Target, a DUF4325 domain-containing protein from unclassified Methanosarcinaceae: MSSIEKINLANEISPVLFIRESAMELFEKIELNSAKEIVVDFQEINFMSRAFAHEYVVQRRKCSKKISEIHLSKDMEKMIEIVSK

Starting antibody Fv, numbered sequentially along its heavy (H:) and light (L:) chains, with target residues left unprefixed: VH: EVQLQESGPSLVKPSQTLSLTCSVTGDAISEEDLSWIRKFPGNKLEYMGYIFEFFSTLYHPSLKSRISITRDTSKNQHYLQLSSVTTEDTATYYCANPLDSYWGEGTLVTVSA VL: DIVLTQSPATLSVTPGDSVSLSCRASQSIKKSLHWYQQKSHESPRLLIKYGKKLESGIPSRFSGSGSGTDFTLSINSVETEDFGMYFCQQFYTLDMTFGGGTKLEIK

The two are predicted to dock like this:
């Protein structure tokens, strides 16, 4: 059983991260995953809305697992910083 | 409790530029993302374009050469300009926040000589 | 462009009937689909988010199902206020599109 698993968001959701509900559903799936650490891969994400980013941060704060991100663009890093307050 | 209100002329002549304003009121200061959507006679909806963070825009490919969506954050207003209109641009025009499902009441624009 | 094909174009029913409306995408959009209702002289109203999530304030007789290319909006026991147009919308790409709509009308 792996303690670390990678999730590619473009494949899991869409190349476009538009709505809060997809972030909620992502983390429901993450909480059910047997791995203790999840690497969230933003490769091939074309757009991330403020609403998705905010919900992502809210859900990440509540998540029982260790969450890390790879392949964030500069704009996506800025967006996450803005919504994190 | 966000409210969106479209305003502008109800009649535009062919070849002119259609200009509409969307005014955002209520607790909407943080809601800077907006789209314009139109409904044609016959009940077909068309997503025209979207303006989002950092003043980035995305336009429907068929409109790309004639459309401009802009905003003025100091006035809480968004603007649609559609140039070189024809009678086929007759539609009800809505501004909407596609992320939170806020829609304006819509404004009918008729393009007629 | 991702084309959404809604069927049937018109559905005539009696209040109390249960109905299903179809939306078919030209390629997989996973769950990136919303359902809207639009009654005469009103703005569109969001019913179902993300393929199946019921929007707050929408009656539980509405439900959504499906993913990928085939999506269904179901209404259990149609009420008189349910007559009107129903649209699906995809947001899998930034070039978002709507289906052509299904008119739900009284028989």
């Amino acid at each position: 059983m792996s303690s670390i698993e990678k999730i590619n968001l473009a494949n899991e959701i869409s190349p476009v991260l538009f709505i809060r509900e997809s972030a909620m559903e992502l983390f429901e799936k993450i909480e059910l995953n047997s791995a203790k650490e999840i690497v969230v891969d933003f490769q091939e994400i074309n757009f991330m809305s403020r609403a998705f980013a905010h919900e992502y941060v809210v859900q990440r704060r509540k998540c029982s697992k260790k969450i890390s991100e790879i392949h964030l663009s500069k704009d996506m890093e800025k967006m996450i910083e803005i919504v994190s307050k | 409790e966000v409210q969106l209100q479209e305003s502008g002329p109800s009649l535009v002549k062919p070849s002119q530029t259609l200009s509409l304003t969307c005014s955002v009121t209520g607790d909407a200061i943080s809601e800077e993302d907006l789209s314009w959507i139109r409904k044609f006679p016959g009940n077909k909806l068309e997503y025209m374009g979207y303006i989002f963070e950092f003043f980035s825009t995305l336009y429907h490919p068929s409109l790309k050469s004639r459309i401009s969506i802009t905003r003025d954050t100091s006035k809480n207003q968004h603007y649609l300009q559609l140039s070189s209109v024809t009678t086929e641009d007759t539609a009800t025009y809505y501004c909407a926040n596609p992320l939170d499902s806020y829609w304006g009441e819509g404004t009918l624009v008729t393009v007629s000589a | 462009d991702i084309v959404l094909t809604q069927s049937p174009a018109t559905l005539s029913v009696t209040p109390g009937d249960s109905v299903s409306l179809s939306c078919r995408a030209s390629q997989s959009i996973k769950k990136s689909l919303h359902w809207y209702q639009q009654k005469s002289h009103e703005s569109p109203r969001l019913l179902i988010k993300y393929g199946k999530k019921l929007e707050s304030g929408i009656p539980s007789r509405f439900s959504g199902s499906g993913s990928g290319t085939d999506f269904t909006l179901s209404i259990n026991s149609v009420e008189t206020e349910d007559f009107g147009m129903y649209f699906c919308q995809q947001f899998y790409t930034l070039d978002m599109t709507f289906g052509g709509g299904t008119k739900l009308e009284i028989k």

All structures and outcomes here are computed, and none has been confirmed by experiment.

## Variant 1

How does L:p.Lys30Asn/L:p.His34Asn look for binding?

Prediction: Promising; modelled binding improves, and this becomes the running best. In CDR-L1, L:Lys30 hydrogen-bonds to the backbone of Asn11, whereas the shorter asparagine bonds to that of Ile13. L:Asn34 gives up the histidine's packing against Ile19. The new bond may outweigh that loss, but neither substitution is tested alone.

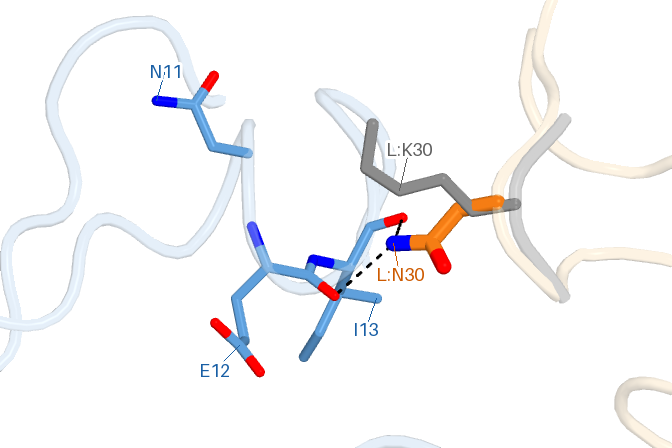
L:p.Lys30Asn beside Asn11, Glu12 and Ile13, with the old side chain gray, the new one orange and target residues blue. The close-ups each come from a single predicted structure, whose polar contacts are dashed; the text goes by what most predictions agree on, which may be fewer bonds.

## Variant 2

Is L:p.Ser32Met/L:p.Thr93Asp a gain, a loss or neutral for binding?

Prediction: A computed loss. In CDR-L1, methionine presses against Ile13 and Ser14, which serine only grazes, and L:Tyr50 gains a hydrogen bond to Glu25. Position L:93 in CDR-L3 brushes Val16 either way. The added contacts do not explain the decline.

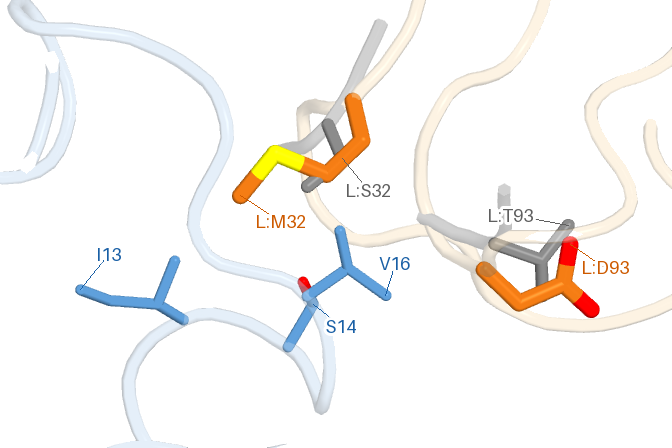
L:p.Ser32Met/L:p.Thr93Asp with Ile13, Ser14 and Val16.

## Variant 3

Does H:p.Pro98Leu/L:p.Tyr50Ser/L:p.Phe91Leu improve complementarity with the target?

Prediction: No, predicted binding worsens. L:Tyr50 in CDR-L2 covers Ile19, Glu21, Ser22 and Glu25, a surface serine hardly reaches. In CDR-L3, L:Leu91 keeps Phe18 but loses Ile19, while H:Leu98 in CDR-H3 only skims Phe18. The L:Lys31 salt bridge to Glu25 also goes. Removing the aromatic rings probably leaves this patch poorly filled.

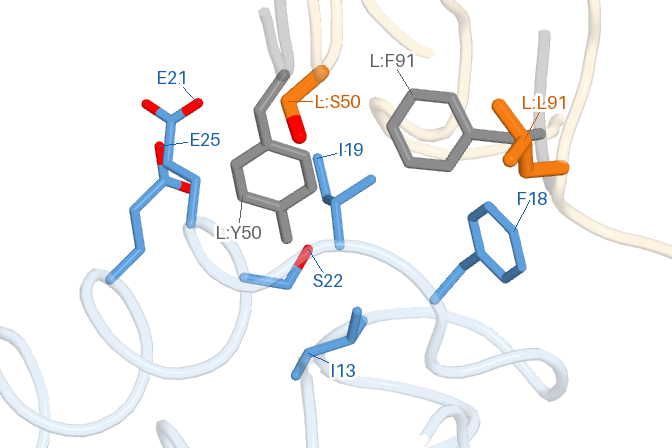
L:p.Tyr50Ser/L:p.Phe91Leu among Ile13, Phe18, Ile19, Glu21, Ser22 and Glu25.

## Variant 4

Judge H:p.Glu53Asp/H:p.Phe54Trp/L:p.Ser32Thr: does binding drop?

Prediction: No, it is expected to hold steady, and the running best stands. In CDR-H2, aspartate preserves the salt bridge to Arg50, while tryptophan trades Ile82 for Phe47 and Met79. L:Thr32, like serine, lightly touches Ile13 and Ser14. Each substitution conserves side-chain character, which may explain the tie.

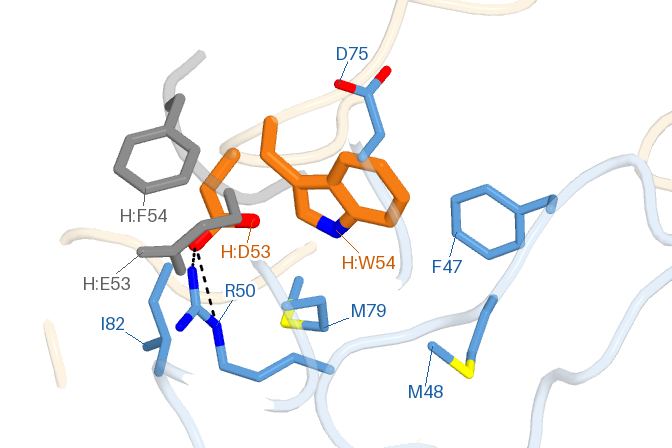
H:p.Glu53Asp/H:p.Phe54Trp with Phe47, Arg50, Met79, Ile82 and nearby target residues.

## Variant 5

What is the binding verdict on H:p.Pro98Tyr/L:p.Lys31His?

Prediction: Indifferent; no real change is computed, and neither is kept. H:Tyr98 reaches Phe18, where proline has no lasting contact. In CDR-L1, histidine forfeits the lysine's salt bridge to Glu25, and elsewhere H:Phe54 leaves Ile82. Gains and losses may cancel.

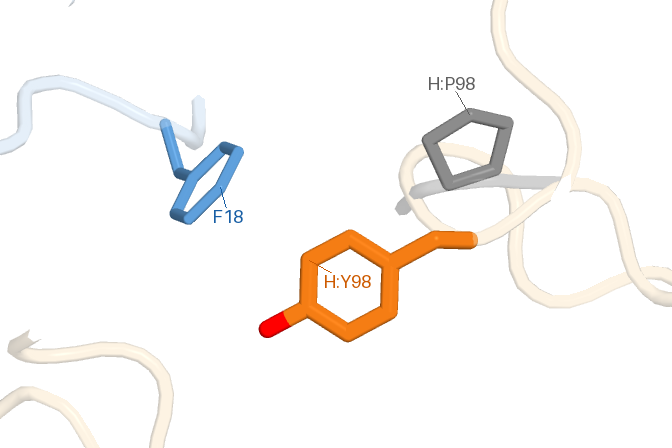
H:p.Pro98Tyr beside Phe18.

## Variant 6

What is the impact of H:p.Glu31Ser/L:p.Ser32Met on binding strength?

Prediction: Modelled strength decreases. Neither residue at H:31 in CDR-H1 engages the target steadily. L:Met32 again lies against Ile13 and Ser14, and L:Tyr50 again bonds to Glu25. A second decline with a different partner suggests that methionine is unwelcome despite its extra contact.

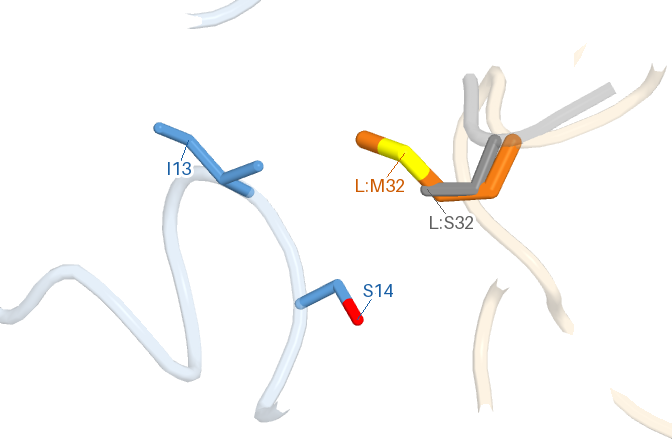
L:p.Ser32Met beside Ile13 and Ser14.

## Variant 7

How does L:p.Lys49Asn/L:p.Tyr92Trp look for binding?

Prediction: Very poor; predicted binding deteriorates sharply. At framework position L:49, a salt bridge to Glu21 becomes a hydrogen bond, and L:Glu55 now sits near that same acid. L:Trp92 in CDR-L3 retains the tyrosine's contacts with Ser14 and Pro15. Lost attraction and new repulsion are plausible causes, though the larger ring may contribute.

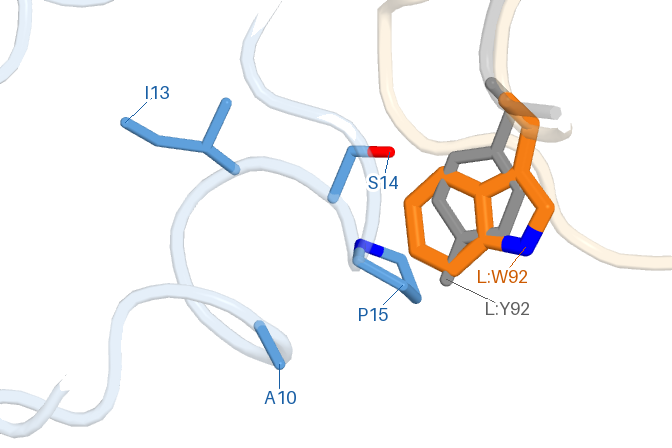
L:p.Tyr92Trp with Ala10, Ile13, Ser14 and Pro15.

## Variant 8

Is L:p.Lys49Arg/L:p.Lys52Tyr a gain, a loss or neutral for binding?

Prediction: An expected loss. Arginine maintains the packing and salt bridge with Glu21. In CDR-L2, L:Tyr52 hydrogen-bonds to Glu25, which lysine scarcely meets. These contacts offer no clear cause, although removing a positive charge near an acidic patch could matter.

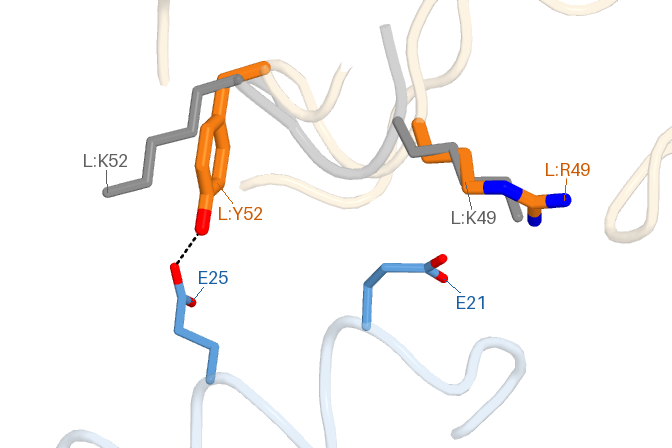
L:p.Lys49Arg/L:p.Lys52Tyr with Glu21 and Glu25.

## Variant 9

Does H:p.Pro98Ser/L:p.Tyr92Val improve complementarity with the target?

Prediction: No, modelled binding becomes far worse. Position H:98 has no stable contact before or after. L:Val92 keeps its backbone hydrogen bond to Ser14 but loses the ring's packing against Ser14 and Pro15. Valine is probably too short to cover this target loop.

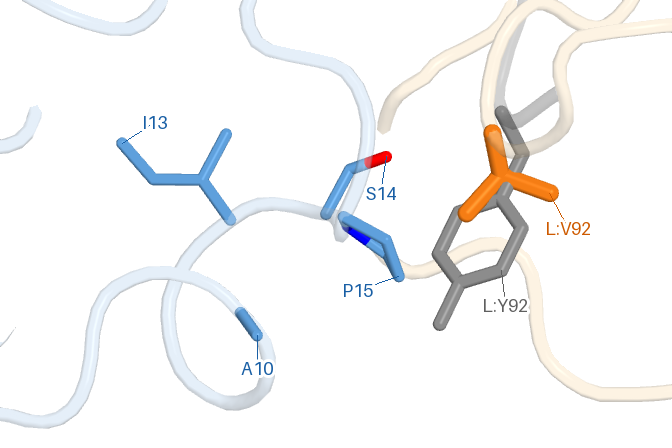
L:p.Tyr92Val with Ala10, Ile13, Ser14 and Pro15.

## Variant 10

Judge H:p.Phe54Glu/H:p.Pro98Ala/H:p.Leu99Phe: does binding drop?

Prediction: No, computed binding climbs, and all three join the running best. H:Glu54 abandons the phenylalanine's contact with Ile82. In CDR-H3, the leucine's packing against Ile19 goes, and H:Ala98 and H:Phe99 merely graze Phe18.

The benefit may be indirect. H:Tyr50 now meets Phe47 and hydrogen-bonds to the Arg50 backbone, while H:Phe52 moves from Phe47 to Arg50. This rearrangement apparently outweighs losing the H:Glu53 salt bridge to Arg50 and the L:Leu94 contact with Phe47.

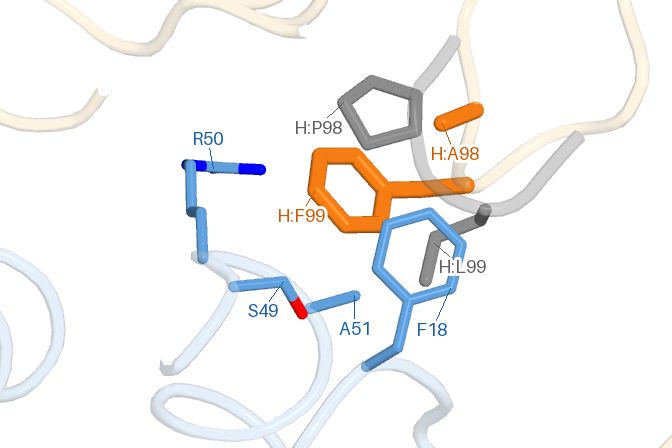
H:p.Pro98Ala/H:p.Leu99Phe with Phe18, Ser49, Arg50 and Ala51, the old binder superimposed on the new pose.

## Variant 11

What is the binding verdict on H:p.Glu54Phe/L:p.Ser32Met?

Prediction: Unfavorable, with much weaker binding expected. Unlike glutamate, H:Phe54 rests against Met79 and Ile82, and L:Met32 again presses on Ile13 and Ser14. However, the pose shifts, and H:Tyr50 and H:Phe52 lose their newly acquired contacts. Extra local packing seems to cost a better overall fit.

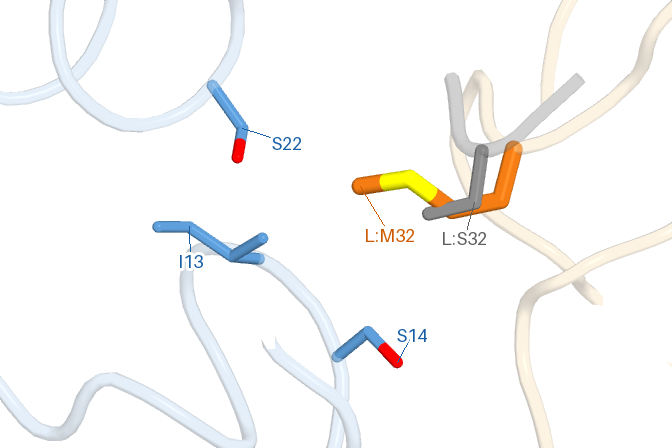
L:p.Ser32Met with Ile13, Ser14 and Ser22.

## Variant 12

What is the impact of H:p.Phe99Ala/L:p.Thr93Asp on binding strength?

Prediction: Modelled strength increases, and both enter the running best. Alanine gives up a faint contact with Phe18, while aspartate brushes Val16 as threonine does. The contacts do not explain the gain, though less bulk at H:99 might help the heavy chain settle. The result also points toward methionine as the problem in variant 2.

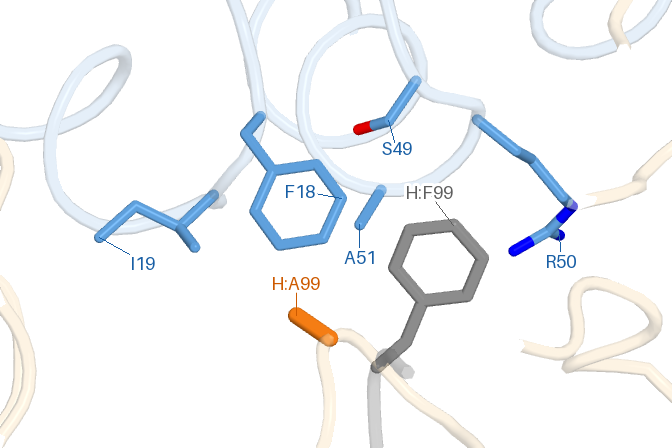
H:p.Phe99Ala with Phe18, Ile19, Ser49, Arg50 and Ala51.

## Variant 13

How does H:p.Phe55Arg/H:p.Ala99Val/L:p.Asn34His look for binding?

Prediction: Very poor; computed binding falls steeply. H:Phe55 in CDR-H2 lies along a target helix at Asp75, Lys78, Met79 and Ile82, where arginine finds no hold. H:Tyr50 also loses Phe47, Ser49 and Arg50. New packing of H:Val99 against Phe18 and L:His34 against Ile19 does not compensate. A positive charge probably suits this partly hydrophobic patch near Lys78 poorly.

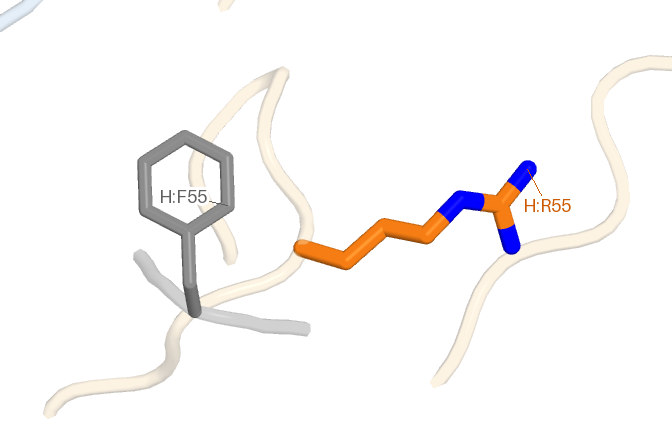
H:p.Phe55Arg, with the old binder superimposed on the new pose and no target residue near enough to draw.

## Variant 14

Is H:p.Phe55Leu/H:p.Leu58Tyr a gain, a loss or neutral for binding?

Prediction: A modelled loss. H:Leu55 retains Lys78 and Ile82 but misses Asp75 and Met79. Also in CDR-H2, H:Tyr58 meets Phe47 as leucine does. Elsewhere, H:Tyr50 loses Phe18 and H:Phe52 loses Ile82. The helix may need the breadth of a ring as well as hydrophobicity.

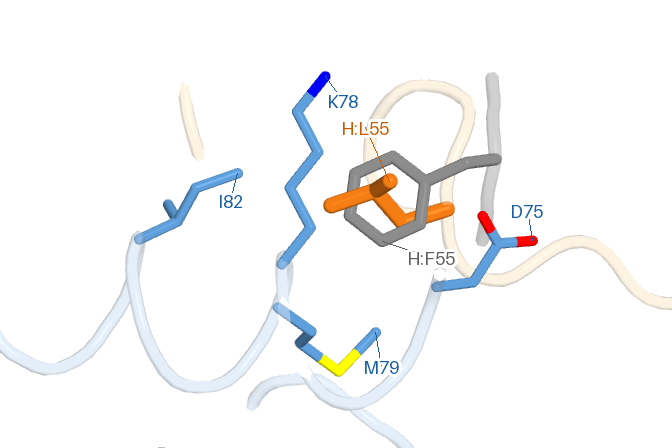
H:p.Phe55Leu with Asp75, Lys78, Met79 and Ile82.

## Variant 15

Does H:p.Thr57Asp/L:p.Asp93His improve complementarity with the target?

Prediction: No, binding is expected to worsen. H:Asp57 in CDR-H2 loses the threonine's light touch on Phe47, while L:93 still skims Val16. H:Glu53 regains its salt bridge to Arg50, but H:Tyr50 lets go of Ser49 and the Arg50 backbone, and H:Phe52 leaves Ile82. These indirect losses may dominate.

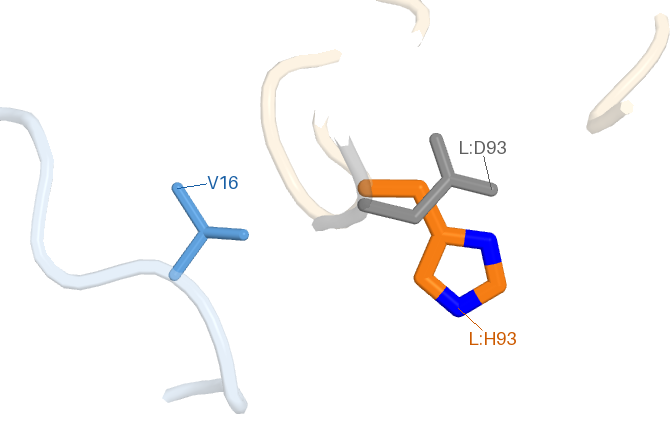
L:p.Asp93His beside Val16.

## Variant 16

Judge H:p.Leu58Asn/L:p.Ser32Thr: does binding drop?

Prediction: Yes, predicted binding drops greatly. Polar asparagine loses the leucine's packing against Phe47, and H:Tyr50 disengages from Phe47, Ser49 and Arg50. L:Thr32 keeps the serine's slight contacts and appears tolerated in variant 4, so the missing leucine is the likelier cause.

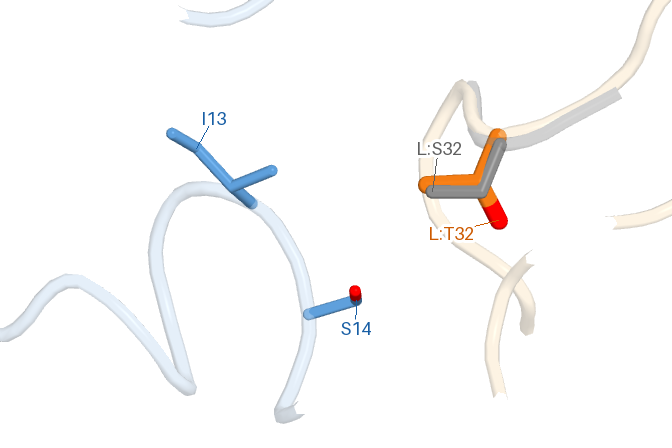
L:p.Ser32Thr beside Ile13 and Ser14.

## Variant 17

What is the binding verdict on H:p.Ser30Pro/L:p.Phe91Tyr?

Prediction: Indifferent; computed binding is about the same, and neither is kept. Proline in CDR-H1 drops a marginal contact with Arg50, and H:Tyr50 loses Phe18. L:Tyr91 covers Phe18 and Ile19 as phenylalanine does, suggesting that either ring serves.

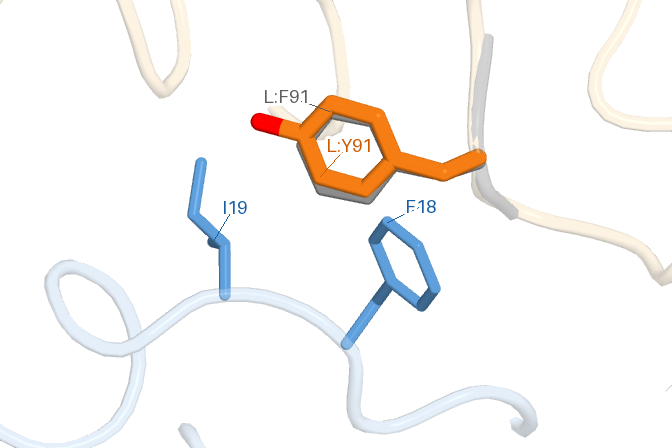
L:p.Phe91Tyr beside Phe18 and Ile19.

## The overall best

Variant 12 is best, with predicted binding far better than the start. It carries H:p.Phe54Glu/H:p.Pro98Ala/H:p.Leu99Ala and L:p.Lys30Asn/L:p.His34Asn/L:p.Thr93Asp.

Its sequence: VH: EVQLQESGPSLVKPSQTLSLTCSVTGDAISEEDLSWIRKFPGNKLEYMGYIFEEFSTLYHPSLKSRISITRDTSKNQHYLQLSSVTTEDTATYYCANAADSYWGEGTLVTVSA VL: DIVLTQSPATLSVTPGDSVSLSCRASQSINKSLNWYQQKSHESPRLLIKYGKKLESGIPSRFSGSGSGTDFTLSINSVETEDFGMYFCQQFYDLDMTFGGGTKLEIK

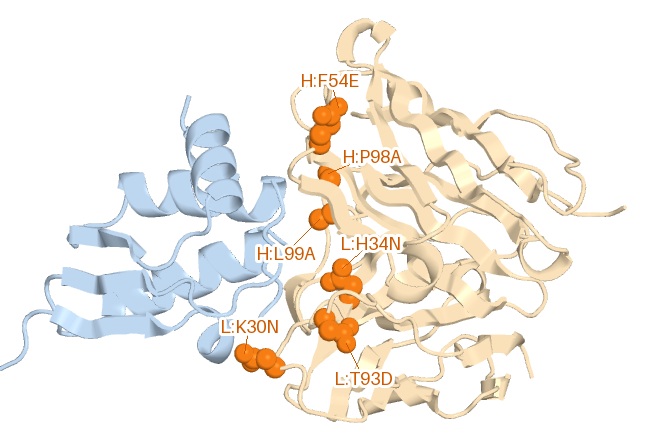
The final complex, with the target pale blue, the binder pale orange and side chains that differ from the start as orange spheres.

## What this target wants

Because substitutions come in groups, preferences at single positions are inferences. On the light chain, the predictions favor aromatic cover: L:Tyr50 over Ile19 and the Glu21 helix, phenylalanine or tyrosine at L:91 over Phe18 and Ile19, and L:Tyr92 against Ser14 and Pro15. They also favor L:Lys49 opposite Glu21, L:Asn30 bonding to the backbone of Glu12 and Ile13, and a small residue at L:32.

On the heavy chain, they favor H:Phe52 and H:Phe55 against Met79 and Ile82, hydrophobic H:Leu58 against Phe47, and alanines at H:98 and H:99. The hydrogen bond from H:Tyr50 to the Arg50 backbone seems central, since every variant that loses it fares worse.

The predictions argue against methionine at L:32, shrinking the interface rings, putting polar residues at H:55 or H:58, and removing the positive charge beside Glu21. Added contacts alone do not reliably improve predicted binding, especially when the contacts around Phe47 and Arg50 are disturbed.